# Designing a minibinder against a ribosomal protein acetyltransferase

A surface that mixes exposed hydrophobic groups with arginines poses two chemical problems at once: a binder must cover the nonpolar patches while leaving the charges paired or in water. The target here, ribosomal-protein-S18p-alanine acetyltransferase from Hyphomicrobiales, presents such a surface to an 80-residue minibinder. All structures and binding outcomes described here are computed predictions, not measurements.

Target sequence: MIFDRLWRPPSDAHVIPLRPDHARAMAALHAEAFARPWSAADLEAMTIDPMIVGDGLFLGRDRQPSGFALSRAVLDEAEILTVVIARRHHGKGFGKTLLAAHLGRVMARGVTDIFLEVEEGNRPAIALYEAFDFLHTGRRESYYVKTDGRRVAAQLMRRSSS

Starting binder sequence: MSKKLSDEEKIDFLRELKKIVEKRLAELGLSPVLISINSEQEPFQVIFVDAKTLKINALSVKGKNLEEIAEEIIETKSKQ

The predicted pose of the binder on its target:
Amino acid sequence: MIFDRLWRPPSDAHVIPLRPDHARAMAALHAEAFARPWSAADLEAMTIDPMIVGDGLFLGRDRQPSGFALSRAVLDEAEILTVVIARRHHGKGFGKTLLAAHLGRVMARGVTDIFLEVEEGNRPAIALYEAFDFLHTGRRESYYVKTDGRRVAAQLMRRSSS
Amino acid sequence: MSKKLSDEEKIDFLRELKKIVEKRLAELGLSPVLISINSEQEPFQVIFVDAKTLKINALSVKGKNLEEIAEEIIETKSKQ
């Protein structure tokens, strides 16, 4: 890792489970980060889905999240579906704060193996996952063809606990 | 048994616990931790992550006050 090895968790940032009334803020955050954003309706449904672990990053006493993470947990495995931090809050350790708390909740369900797919070239996300002992396990070349003909490779990453 | 905490109650609990733990870790010269809660279970858990090692720990709050929870976090850090 090329970043500071000592992360100092921000004192006025809190990670709290997502609720349905966070869905509009989640949709806005997702749209800021992704070309194909998820709808507020779909995000709302995820917040009440028993297989979904959903956590929001809240600053100060804000009632709406400034970041969020969603994972699908089934038996002893989970997939991280998305991790988003508001762009204005990048570079302040909030990704580590959110992911640290989120992984703790996922693991509390008895999950021992966590996996994800991340776009090749998303260096900040890959570095974040590597900091939490996610390892590269594969690569999917050109498995997604966008409407403009571009092909996007995915990095596959996995974290196993013992 | 344990009741779901409101968002405000969760923030207040975490803020107070962070104050105690941050002060005591600093007095001992130990690296800080991230503290969060998992309220999906009864009793709910406190989750804490070592900022230096990124090791994730959980502890139950059943039958414990705030000071006892803080001390358990400190003891766990001290043994690592």

In the starting design, the binder's first helix lies against the target strand bearing His14 and Ile16. Its sheet covers the target helix that includes Ala100 and Gly104, and its loops reach target Trp7 and Pro9 on one side and Arg105 and Arg109 on the other. Each variant is made from, and compared with, the incumbent, meaning the best design so far.

1. The first variant combines Asp12→Glu and Leu54→Phe. Binder Asp12 forms a salt bridge with target Arg61, and Leu54, in the third strand, rests against target Trp7, Ala131 and Phe132. Predicted affinity is lower, so the starting design stays. Glu12 loses the bridge, while Phe54 exchanges target Ala131 for Lys96. Either the lost charge pair or a poorly fitting ring could be responsible.

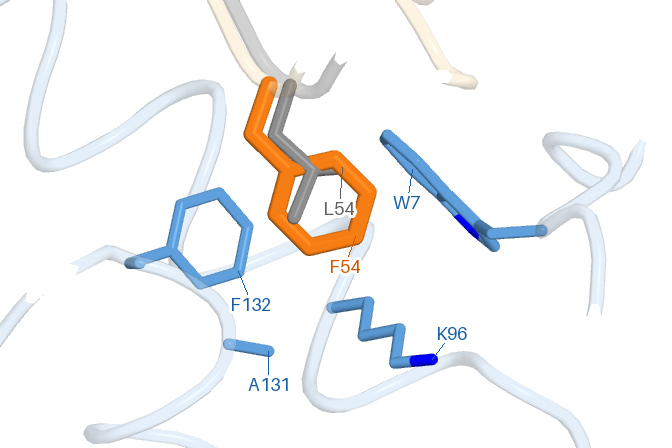
Leu54→Phe, with the old side chain in gray, the new one in orange, and target Trp7, Lys96, Ala131 and Phe132 in blue. The close-ups each come from a single predicted structure, whose polar contacts are dashed; only those that persist from model to model count as bonds in the text.

2. Asp12→Glu returns with Asn38→Asp, in the first strand, where the asparagine hydrogen-bonds to target Arg105. The pair is predicted to be tolerated, without displacing the incumbent. Asp38 forms a salt bridge with that arginine, and Glu12 only grazes target Arg61. This points toward Phe54 as the liability in variant 1, although the new bridge could be masking a cost of Glu12.

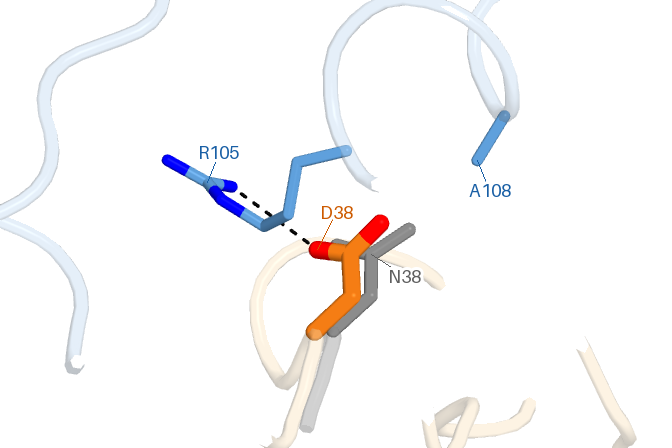
Asn38→Asp beside target Arg105 and Ala108.

3. Arg15→Ala and Lys18→Leu alter the first helix. Binder Arg15 pairs with target Asp12, though close to the like charge of target Arg61; Lys18 hydrogen-bonds to target His14 and the Ala13 backbone. The variant is expected to be a weaker binder and is dropped. It cannot be placed reliably on the target, perhaps because neither nonpolar replacement can make those polar bonds.

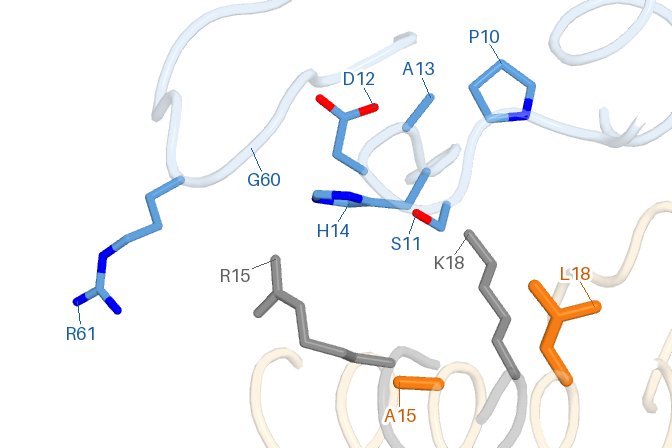
Arg15→Ala and Lys18→Leu with target Asp12, Ala13, His14 and Arg61.

4. Two loop residues change in Ser31→Met and Ala51→Tyr. The serine brushes target Leu6, and the alanine sits against target Trp7 and Pro9. Predicted affinity is about the same, and the incumbent stays. Met31 finds no steady partner. Tyr51 contacts target Pro9 and Lys96, with a backbone hydrogen bond to the latter, but binder positions 51 and 54 both lose target Trp7. Gains and losses may cancel.

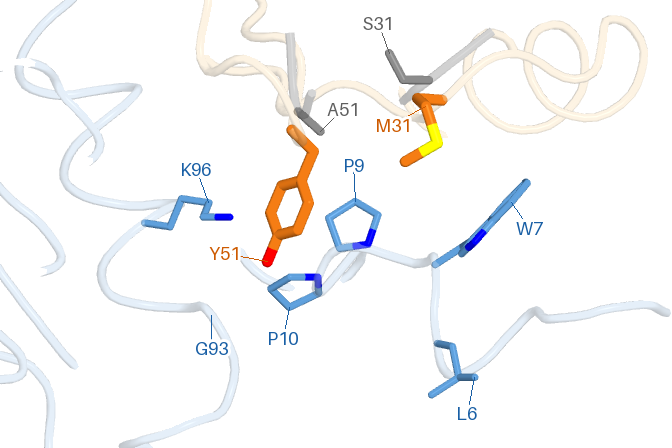
Ala51→Tyr and Ser31→Met near target Leu6, Trp7, Pro9 and Lys96.

5. Lys18→Arg modifies the hydrogen-bond donor to target Ala13 and His14, while Glu40→Arg replaces a loop carboxylate that bridges target Arg105 and Arg109. The combination is predicted to be severely damaging and is discarded. No dependable binding geometry emerges. Repulsion between Arg40 and the two target arginines is a plausible cause, though Arg18 may contribute.

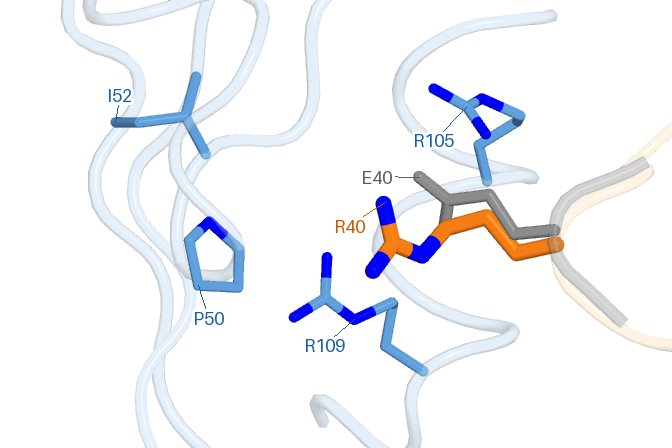
Glu40→Arg with target Arg105 and Arg109.

6. Asp7→Ser is paired with Ile47→Val. Binder Asp7 forms a salt bridge with target Arg19, and Ile47, in the second strand, lies over target Gly104 and Arg105. Predicted affinity is far lower, leaving the incumbent in place. The bound arrangement is uncertain, but serine lacks the charge and valine is one carbon smaller, so two separate anchors may weaken together.

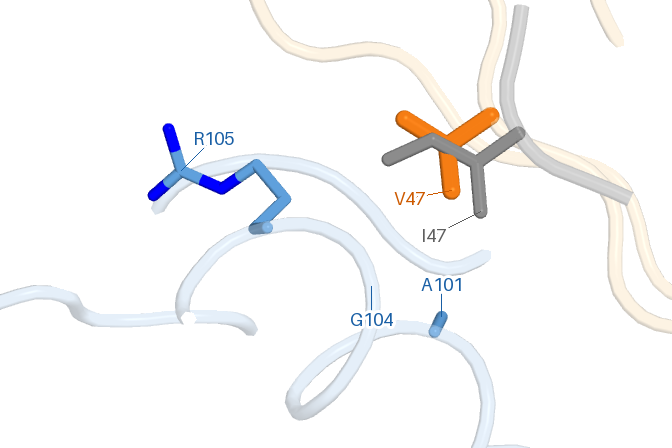
Ile47→Val with target Ala101, Gly104 and Arg105.

7. Ile47→Val now accompanies Asp12→Glu, changing the residues that cover target Gly104 and Arg105 and pair with target Arg61, respectively. A weaker binder is expected, and neither is kept. Val47 retains target Gly104 but loses Arg105, and Glu12 has no lasting contact. Since Glu12 is tolerated in variant 2, valine is the likelier cause. Glycine leaves a hollow on a helix surface, which isoleucine may fill better.

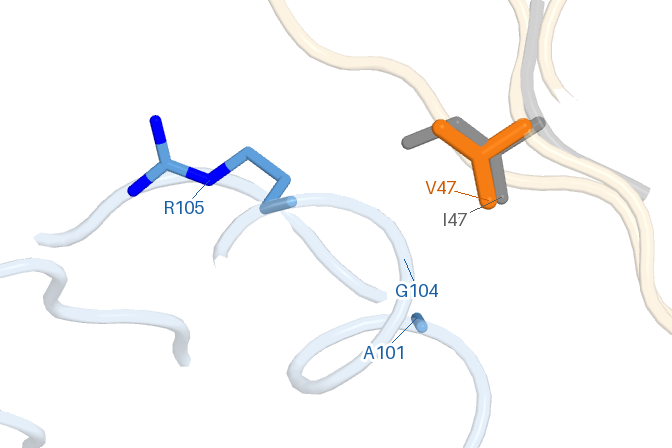
Ile47→Val opposite target Gly104, with Ala101 and Arg105.

8. Ile37→Glu and Ala51→Glu introduce two carboxylates. Binder Ile37 makes only glancing contact with target Arg105, whereas Ala51 meets target Trp7 and Pro9. The substitutions are predicted to be damaging and are set aside. Both glutamates merely skim the target, while binder Leu34 loses target Pro9 and binder Leu54 loses target Trp7. The cost may lie in looser packing around this nonpolar target loop.

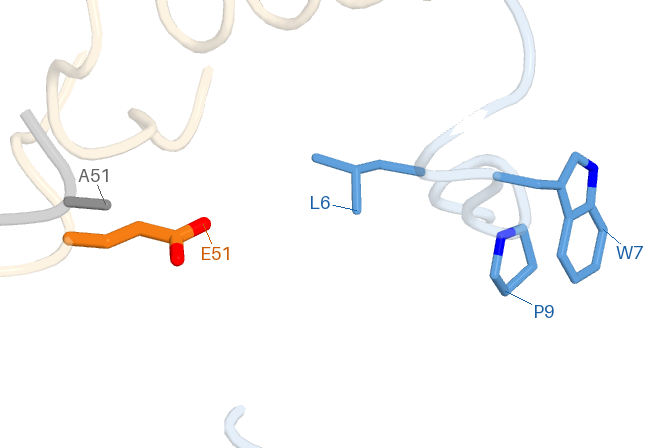
Ala51→Glu near target Leu6, Trp7 and Pro9.

9. Glu40→Gln puts an amide in place of the partner of target Arg105 and Arg109, and Ala51→Met lengthens the side chain at target Trp7 and Pro9. This variant is expected to be a much weaker binder and is rejected. Its position on the target is unresolved. Because position 51 accepts a bulky tyrosine in variant 4, the lost charge is the more attractive explanation, though methionine is not cleared.

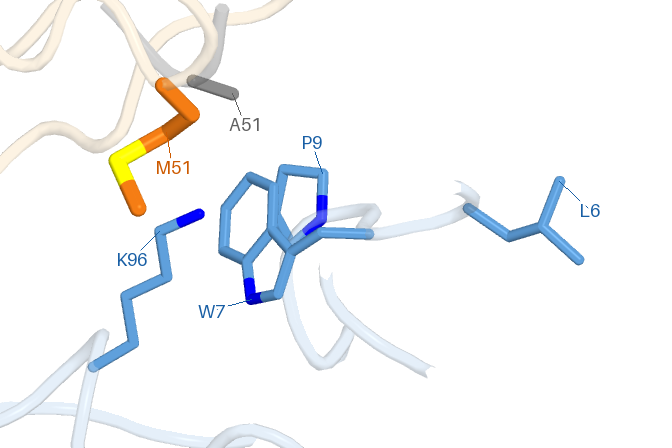
Ala51→Met with target Leu6, Trp7, Pro9 and Lys96.

10. Val33→Ile and Leu34→Asp change neighbors in the first strand. Val33 lightly touches target Pro9, while Leu34 lies among target Trp7, Pro9, Thr97, Ala100 and Ala101. The pair is predicted to be advantageous, and the variant becomes the incumbent. Ile33 remains peripheral, and Asp34 keeps only target Trp7 and Pro9. Elsewhere, binder Val49 gains target Trp7, and binder Ile56 gains target Met107 and Phe132. The local contacts do not explain the improvement; the sheet may settle more favorably as a whole, and neither substitution can be credited alone.

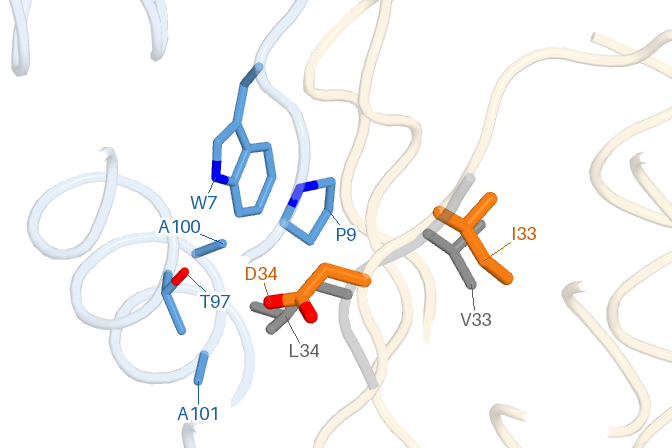
Leu34→Asp and Val33→Ile with target Trp7, Pro9, Thr97, Ala100 and Ala101.

11. On this new background, Ile47→Val and Leu54→Met vary the residue over target Gly104 and Arg105 and the one against target Trp7, Ala131 and Phe132. Predicted affinity is much lower, and the incumbent stands. Val47 scarcely reaches the target helix, and Met54, like Phe54 earlier, trades target Ala131 for Lys96. Both replacements are hydrophobic, which suggests that shape matters at one or both positions.

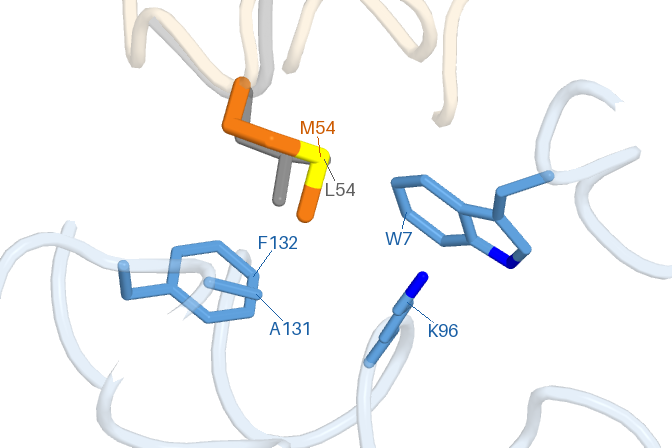
Leu54→Met among target Trp7, Lys96, Ala131 and Phe132.

12. Arg15→Tyr replaces the salt-bridge partner of target Asp12, and Ser36→Met enlarges a strand residue that just reaches target Ala101. Both together are predicted to be tolerated, but are not carried forward. Tyr15 lies along target Asp12, Ala13 and His14, hydrogen-bonding to that histidine and to the backbone of target Asp12 and Gly60. Met36 covers target Ala100 and Ala101. These additions may simply offset the lost salt bridge.

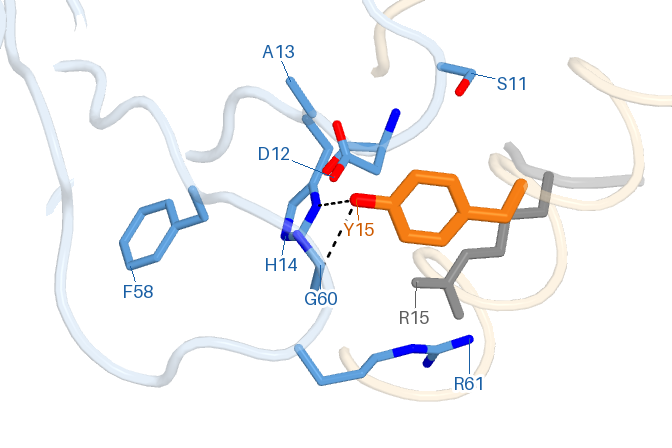
Arg15→Tyr beside target Asp12, Ala13, His14 and Gly60.

13. Ala51→Gly and Leu54→Phe change two neighbors of target Trp7; the alanine also meets target Pro9, and the leucine target Ala131 and Phe132. The predicted effect is strongly damaging, so the incumbent is retained. No reliable complex is obtained. Glycine removes a packing methyl group and may loosen the loop, possibly compounding an awkward fit of the phenylalanine.

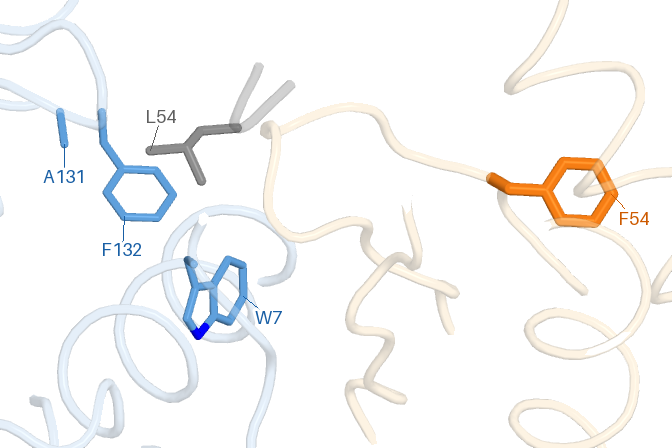
Leu54→Phe, overlaid on the incumbent's pose, with target Trp7, Ala131 and Phe132.

14. Leu54→Phe, at the same patch of target Trp7, Ala131 and Phe132, is next joined by Ile37→Thr, at a residue in marginal contact with target Val15. A far weaker binder is expected, and the variant is dropped. Its docking is too uncertain to interpret. Every variant containing Phe54 has now fared poorly, which implicates the ring, although it has never been tested alone.

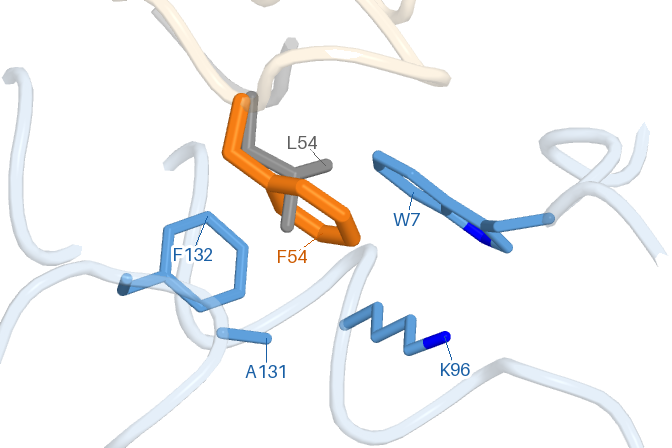
Leu54→Phe with target Trp7, Lys96, Ala131 and Phe132.

15. Arg15→Asn shortens the partner of target Asp12, while Ala51→Tyr enlarges the residue against target Trp7 and Pro9. Predicted affinity falls sharply, and neither substitution is kept. The binder takes no well-defined position. Asparagine may provide neither arginine's charge pair nor tyrosine's broad contact. However, Tyr51 is tolerated in variant 4 on a different background and could behave differently here.

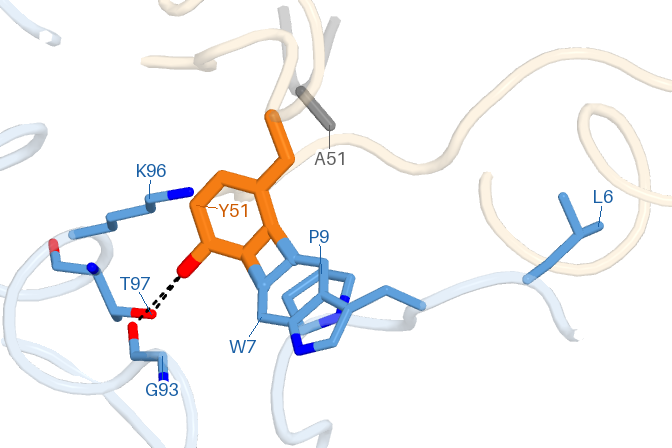
Ala51→Tyr near target Trp7, Pro9, Lys96 and Thr97.

16. Lys10→Gln, in the first helix, comes with Ser78→Lys, in the second. Neither original residue has a steady target contact in the incumbent. Predicted affinity is far higher, and this variant becomes the incumbent. Gln10 rests on target Ile16, binder Ile11 gains target Ile16 and Phe58, and binder Asp7 adds a hydrogen bond to target His22. Removing a positive charge may let the helix seat more closely near target Arg19. Lys78 makes no lasting contact, but an indirect contribution cannot be excluded.

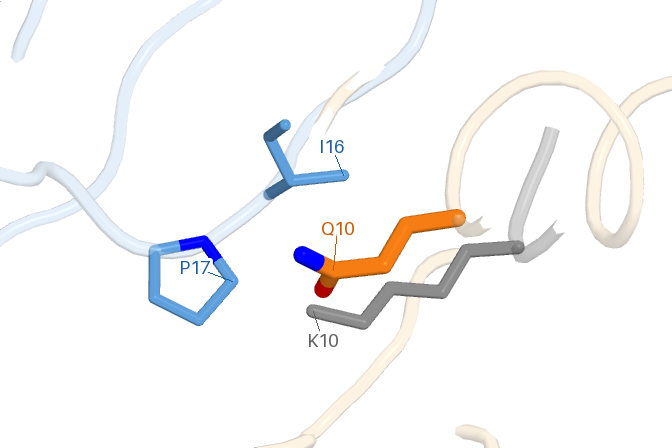
Lys10→Gln beside target Ile16 and Pro17.

17. Asp7→Arg is combined with Ile56→Glu. Binder Asp7 now engages target Ile16, Arg19 and His22, while Ile56, in the third strand, contacts target Ala100, Leu103, Met107 and Phe132. The pair is predicted to be highly damaging and is discarded. No trustworthy bound structure results. Arg7 would face a like charge and Glu56 would bring a carboxylate into a hydrophobic patch, so either might suffice.

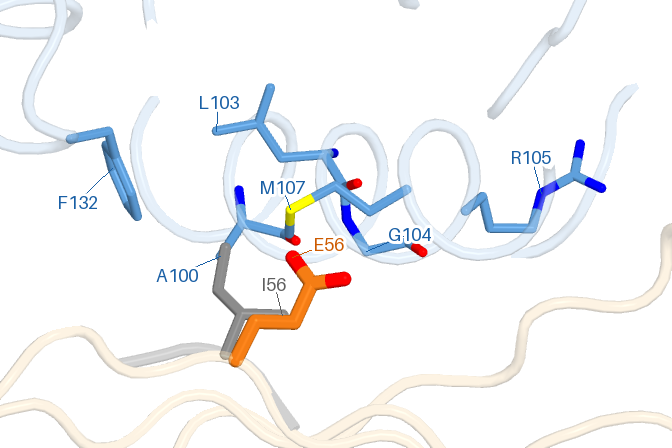
Ile56→Glu, overlaid on the incumbent's pose, with target Ala100, Leu103, Met107 and Phe132.

18. Lys18→Phe replaces the donor to target Ala13 and His14, and Ser39→Val alters a loop residue that grazes target Pro17. The variant is expected to be a much weaker binder, and the incumbent remains. Phe18 only brushes target Ser11, Val39 has no stable partner, and binder Pro32, Ser36 and Ile37 lose packing contacts. The lysine's hydrogen bonds may help hold the wider interface in register.

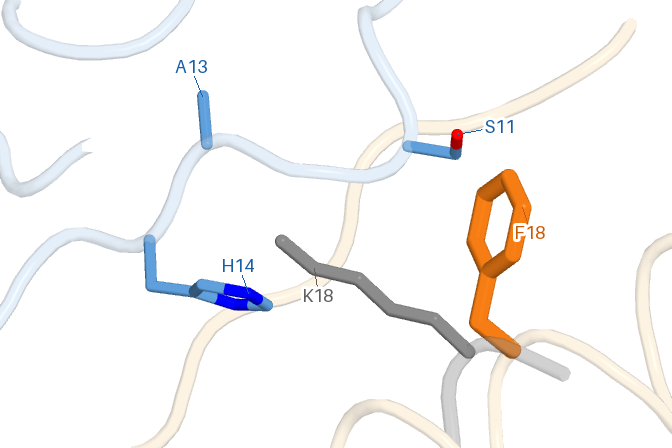
Lys18→Phe with target Ser11, Ala13 and His14.

The best design overall is variant 16, which carries Lys10→Gln, Val33→Ile, Leu34→Asp and Ser78→Lys. Its interface is modelled with confidence, and its predicted affinity is far higher than that of the starting design.

Final binder sequence: MSKKLSDEEQIDFLRELKKIVEKRLAELGLSPIDISINSEQEPFQVIFVDAKTLKINALSVKGKNLEEIAEEIIETKKKQ

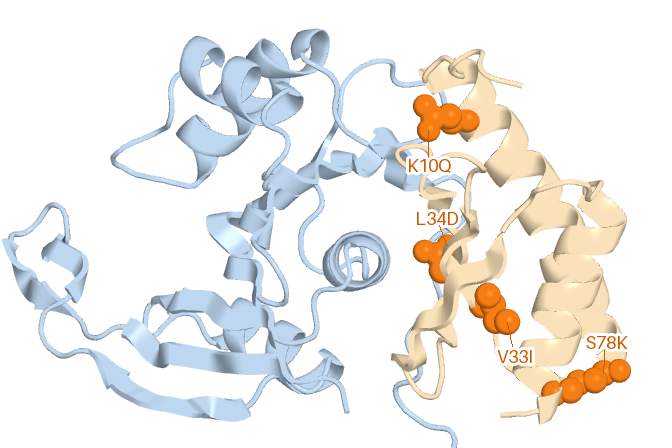
The final complex, with the target in pale blue, the binder in pale orange, and side chains that differ from the start as orange spheres.

Because substitutions come in pairs, the preferences of single positions remain inferences. On the binder's sheet, the predictions favor closely fitting aliphatic side chains: Ile47 over target Gly104 and Arg105, Val49 against target Trp7 and Ala100, Leu54 among target Trp7, Ala131 and Phe132, and Ile56 on target Leu103 and Met107. Nearby, they favor Ile33 and Asp34 together, even though the aspartate touches less of the target than the original leucine.

Around this core, the predictions favor complementary polar groups: binder Asp7 for target Arg19, binder Glu40 for target Arg105, and binder Lys18 for target Ala13 and His14. Neutral Gln10, introduced with Lys78, joins hydrophobic Ile11 in covering target Ile16. Binder position 15 accommodates arginine or tyrosine, 38 asparagine or aspartate, and 51 alanine or, in one setting, tyrosine. The changes to avoid, on these predictions, are removing or reversing the negative charges at binder positions 7 and 40, replacing Lys18, shortening Ile47, reshaping Leu54, and placing a carboxylate at position 56.